The starting design is a nanobody that rests mainly on the loops of a glutaredoxin domain-containing protein from the Nitrospinae/Tectomicrobia group.

Target: MPYEIEVYTTNPCPYCLAAKNLLQKRGLQWKEHLVFGGTPEWAAMMKRTSAKTVPQVFVNGQLIGGFPELAAFDKEGKLQKLNI

Starting nanobody: QVQLQESGGGLVQPGGSLRLSCAASGFTFSHYEMSWVRQAPGEGREWVSYINKNGNERYYADSVKGRFTIARDNVKNTLYLLMDSLKSDDTAVYYCARIRIDEEEYGVRIEFDVWGQGTQVTVSS

In silico complex, binder last:
């Protein structure tokens, strides 16, 4: 397995869509955790990030953050490196 | 002014049933998603069930799936939890909680922003 990406999202959420579109643009796959208030996915996100917001992105188990952090990670070329 | 008030708890034998109610006041109930959360003695809070604004999407923790049913009545401003086939592990204080969802600059914030006082459910033989 060359990489693992997890994204916590909800609906509606424009920046969750933006995060997924960025990953798709780079040809990457991800596991999506759909979050509603109180669900196991919400509880897991809270524990793993200490955040109350979506989106939240993990790459290889490491927290990247929300959309601005993912975009910065991408500008550094780090998403493209995952497909090598 | 904004309040959630649970009722309907009590002592019940294993295999028994209870219906919990949560009366909402001071806000437009139909505009909010809701959850039930429980807390056993000496334990953290455990999410039990979720229901969306109009009641047509419902989710349950694995520990209660098939035994509990969440429902809401947006005319009476009341949330319900119908509990069947109760087990000793279900002993807890049960809370209803209002879910606040806010758009933020780069995402969506989700939190429980109003809690009731809780109602005790005790399952013992």

All structures and binding outcomes here are computed, not measured. Numbering runs sequentially along each chain, without an antibody scheme.

The nanobody's CDR3 forms backbone hydrogen bonds from V108 to target V54 and from I110 to target K52. On either side, Y106 lies against target Y15 and P68, and E111 makes a salt bridge with target K52. Binder S35, W47, Y50, Y59, I99 and F112 gather around the target stretch from F36 to P40. Each mutant is made from the template, the best design so far, and compared with it. All replacements are in the nanobody.

The first mutant, Y106→L/V108→W, changes the tyrosine lying against target Y15 and P68 and the valine touching target T10 and C13. It is predicted to bind worse. No reliable pose emerges, and the effects of losing one ring and adding another cannot be separated here.

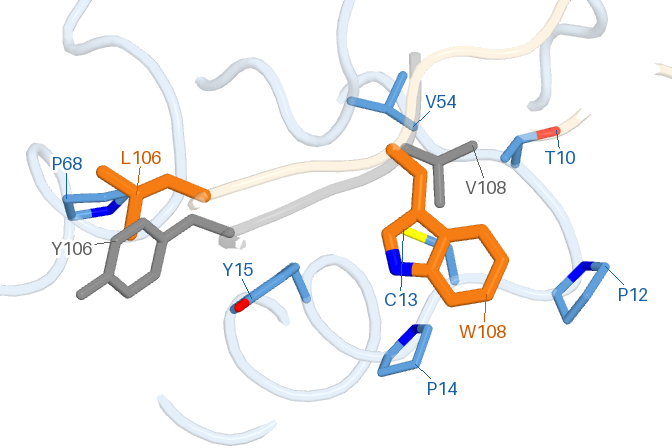
Y106→L/V108→W near target C13, Y15 and P68, with old side chains gray, new ones orange and target residues blue. These views use one predicted model apiece and draw its polar contacts as dashes; the discussion ignores those that don't recur across predictions.

R109→I replaces an arginine that rests on target T53. The mutant ranks lower. Its placement is uncertain, but a branched hydrocarbon may be a poor substitute for a long, flexible, charged side chain here.

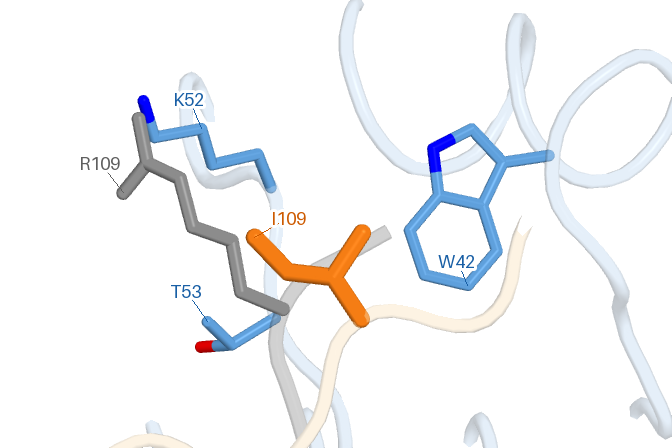
R109→I beside target W42, K52 and T53.

I110→E puts an acid where isoleucine touches target T10 and W42. Predicted binding is reduced. The complex has no dependable geometry, plausibly because burying a charge against tryptophan is costly.

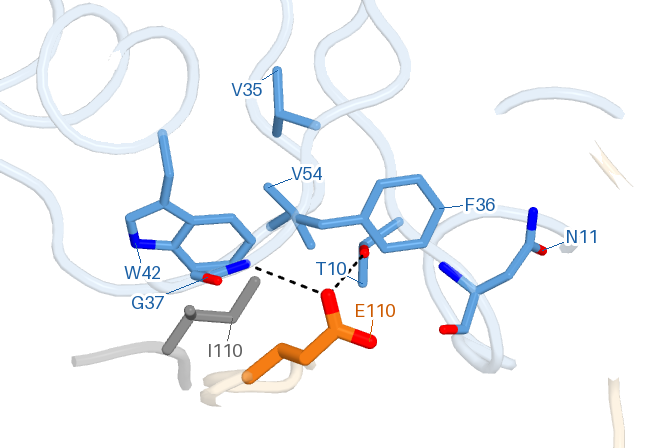
I110→E among target T10, W42 and V54.

V108→W, on its own, enlarges the side chain that meets target T10 and C13. This mutant scores below the template and finds no settled pose. Tryptophan alone is therefore enough to do harm, perhaps by crowding the backbone pairing with target V54.

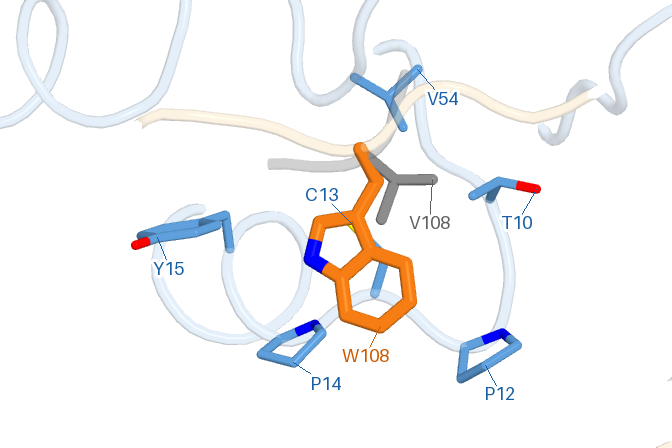
V108→W with target T10, C13 and V54.

S35→T adds a methyl group to the CDR1 serine that hydrogen bonds to the backbone of target G37. Binding is predicted to be weaker. The pose is unresolved; although the hydroxyl remains, there may be little room for a branch so near the target's main chain.

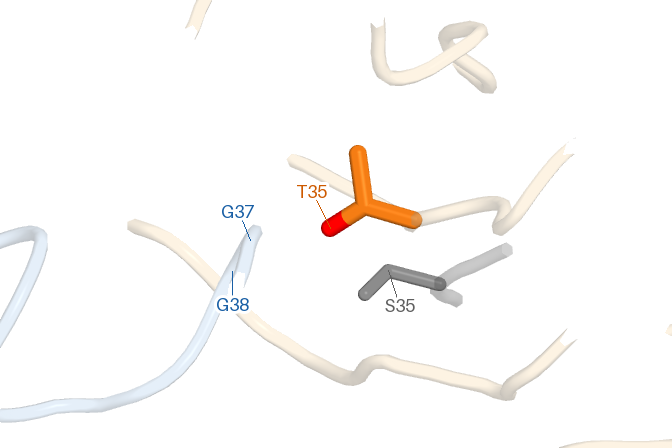
S35→T next to target G37 and G38.

I110→M offers a flexible, nonpolar alternative to the isoleucine against target T10 and W42. Predicted binding is essentially unchanged, and the template keeps isoleucine. Methionine touches target F36, G37 and W42 in a shifted pose, without this position's former backbone hydrogen bonds. Binder S35 loses its bond to target G37, and binder W47 leaves target G38 and P40. New contacts from binder E33, W47 and Y50 to target P12, F36 and N11, respectively, may offset those losses.

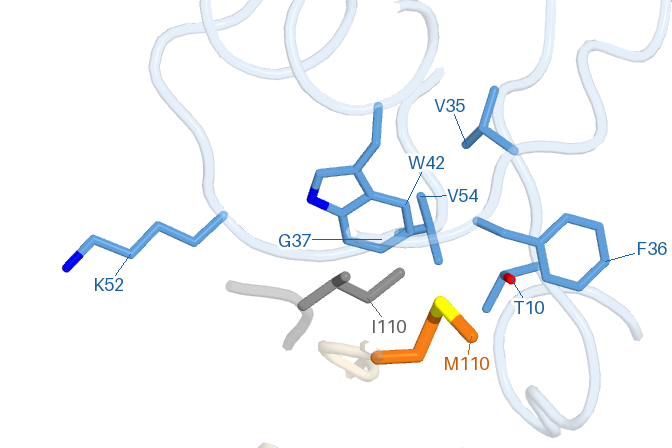
I110→M amid target T10, F36, G37 and W42.

In Y50→I, the residue changed is a CDR2 tyrosine that leans on target F36. The mutant ranks below the template. It cannot be placed with confidence, and the loss of contact between two aromatic rings is a likely cause.

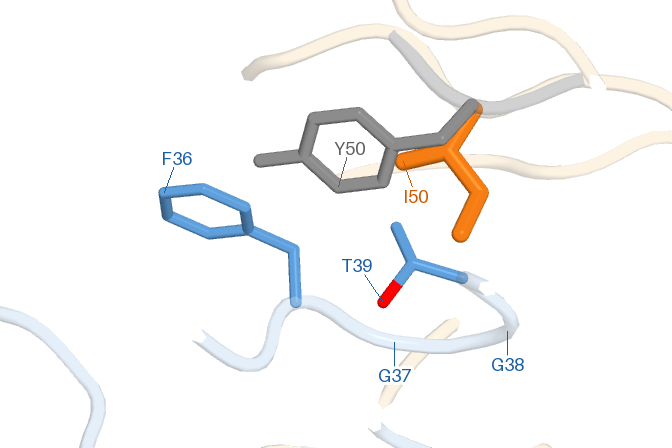
Y50→I, overlaid on the template's pose, near target F36 and T39.

R109→Q/F112→W alters both the arginine on target T53 and the phenylalanine covering target G37 and G38. The pair is predicted to bind more weakly. With no clear pose, either the lost charge or the larger ring could be responsible.

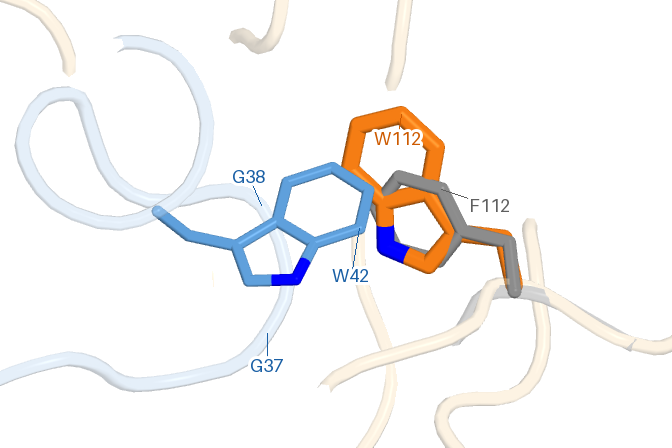
F112→W, overlaid on the template's pose, by target G37, G38 and W42.

E57→T shortens and neutralizes a CDR2 glutamate that only grazes target F36. Predicted binding is greatly improved, and the mutant becomes the template. Threonine makes no consistent contact with the target, so the contacts do not explain the gain.

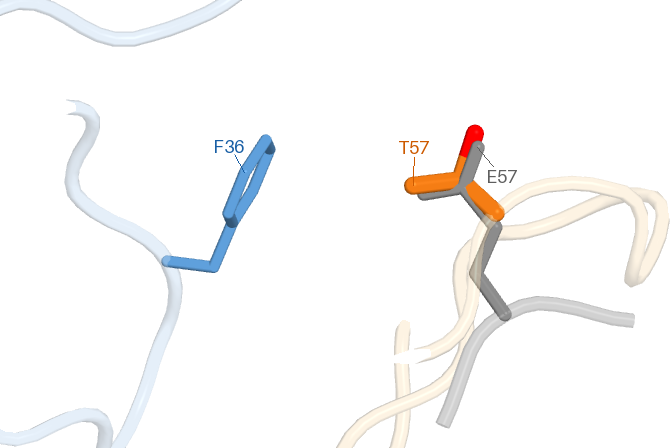
E57→T near target F36.

I110→E/F112→N makes two hydrophobic positions polar: one against target T10 and W42, the other over target G37 and G38. It scores far below the template. No trustworthy pose remains, which agrees with the earlier glutamate result and suggests that this patch needs nonpolar partners.

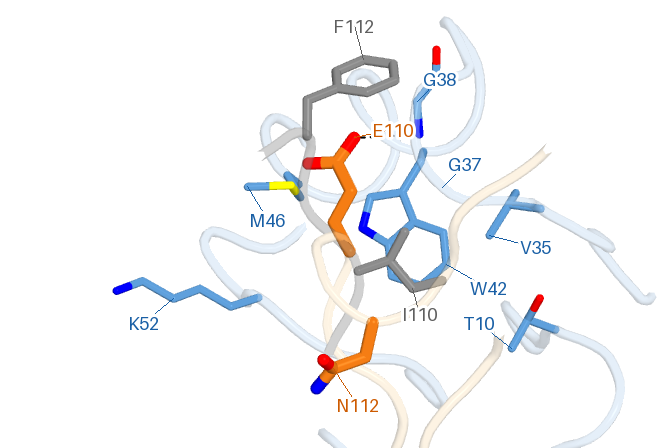
I110→E/F112→N with target T10, G37, G38 and W42.

E105→F/F112→L changes a glutamate that brushes target Y15, together with the phenylalanine over target G37 and G38. The mutant is predicted to bind better, and both replacements enter the template. F105 has no lasting target contact, whereas L112 keeps both glycines and also reaches target W42. Leucine may fit this corner more closely, but neither replacement is tested alone.

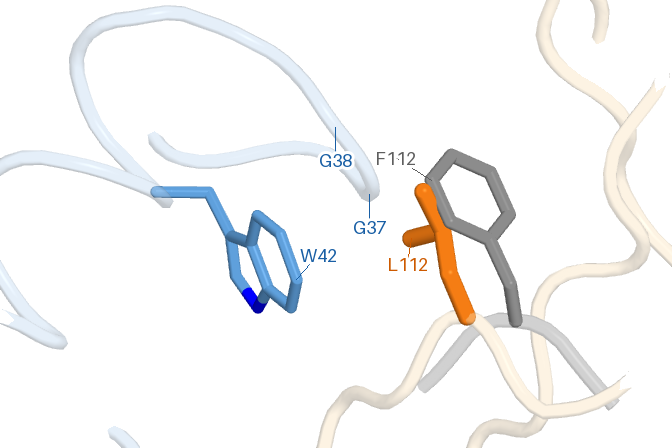
F112→L beside target G37, G38 and W42.

V108→Y introduces a ring where valine touches target T10 and C13. It ranks lower. Tyrosine preserves the backbone bond to target V54 and the contact with target C13, but trades target T10 for P14, suggesting that the ring cannot occupy valine's niche.

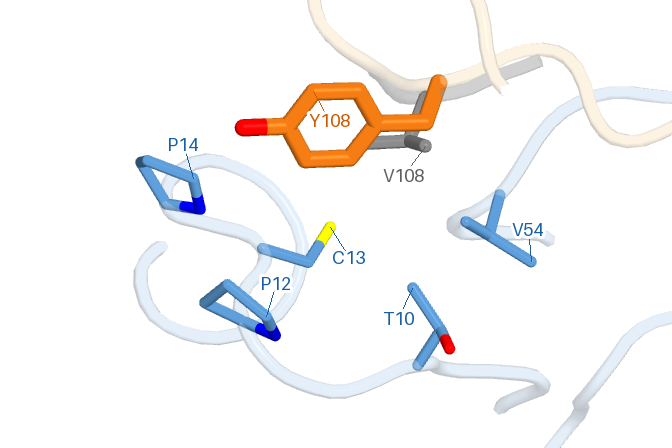
V108→Y among target T10, C13, P14 and V54.

G107→H/L112→A enlarges a glycine that skims target Y15, V54 and P55, and trims the leucine on target G37, G38 and W42. Predicted binding is sharply reduced. Histidine meets target T53, binder W47 gains a hydrogen bond to the backbone of target G38, and binder Y50 reaches target T39. Alanine, however, scarcely reaches target W42 and leaves both glycines. The lost packing may outweigh the additions, though histidine could also be at fault.

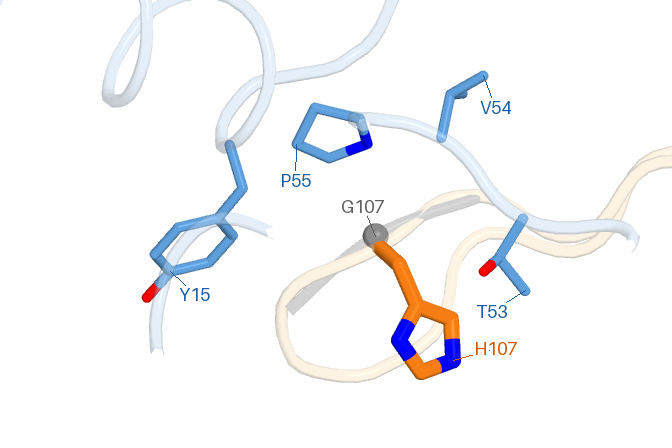
G107→H near target Y15, T53, V54 and P55.

V108→W is now made in the current template, where valine still touches target T10 and C13. The mutant is predicted to bind far worse. This time tryptophan has a defined position across target T10, P12, C13 and P14, with the backbone bond to target V54 intact, and binder I110 gains contact with that same valine. More contacts need not mean a better fit: the bulk may introduce strain that they do not reveal.

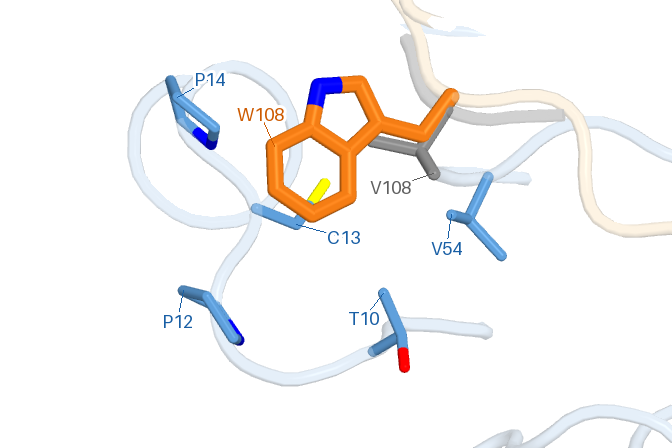
V108→W with target T10, P12, C13 and P14.

T57→E/G107→S restores glutamate at a position with no consistent target contact and gives a small side chain to the glycine near target Y15, V54 and P55. The mutant scores above the template and takes its place. E57 again grazes target F36, while S107 rests on target T53. Serine may add packing and steady the loop, an attractive explanation given that removing E57 helped earlier, but its contribution is not isolated.

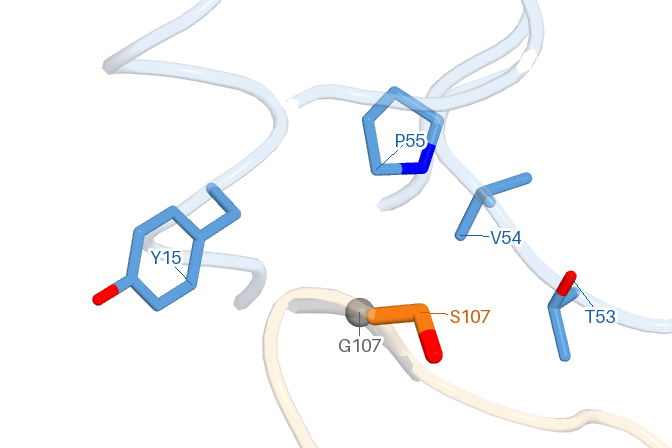
G107→S beside target Y15, T53, V54 and P55.

V108→S/L112→M replaces the valine, whose packing is now against target C13, and the leucine on target G37, G38 and W42. Predicted binding is reduced. Methionine keeps leucine's partners, while serine retains the backbone bond to target V54 but loses target C13. That missing nonpolar contact is a plausible cause, although methionine may contribute.

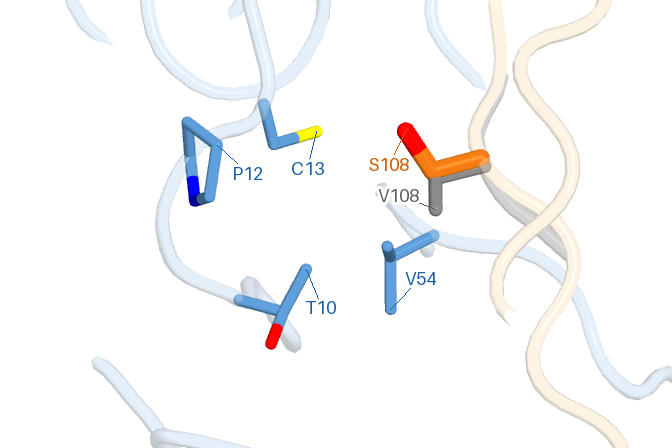
V108→S near target T10, C13 and V54.

The best design is thus E105→F/G107→S/F112→L, with position 57 back at its original glutamate. It has a confidently modelled interface and is predicted to bind far more tightly than the starting nanobody.

Final nanobody: QVQLQESGGGLVQPGGSLRLSCAASGFTFSHYEMSWVRQAPGEGREWVSYINKNGNERYYADSVKGRFTIARDNVKNTLYLLMDSLKSDDTAVYYCARIRIDEEFYSVRIELDVWGQGTQVTVSS

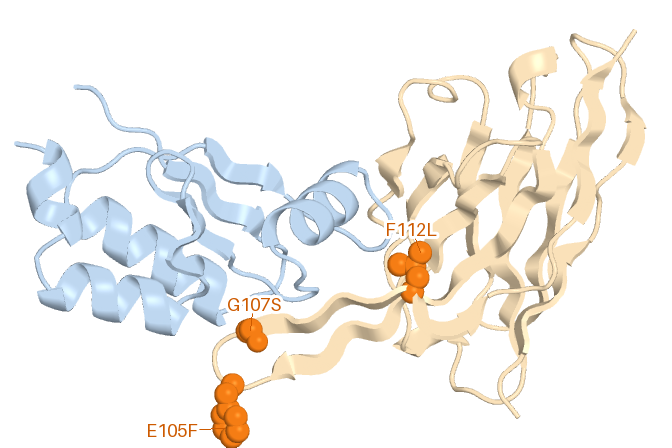
The final complex, with the target pale blue, the nanobody pale orange and the side chains that differ from the start as orange spheres.

Against this target, the predictions favor a CDR3 that pairs its backbone with target V54 and K52 through binder positions 108 and 110. Position 108 does best with compact, nonpolar valine against target C13. Position 110 suits a hydrophobic side chain against target W42, either isoleucine or, in a shifted pose, methionine. Leucine at 112, spanning target G37, G38 and W42, and serine at 107, on target T53, belong to the favored combination, though each arrives with a second replacement.

Around this core, the predictions favor keeping binder S35 for its hydrogen bond to target G37, aromatic Y50 on target F36, and R109 on target T53. They disfavor large rings at 108 and a negative charge at 110 and, on the weaker evidence of paired replacements, serine at 108 and a very small or polar side chain at 112.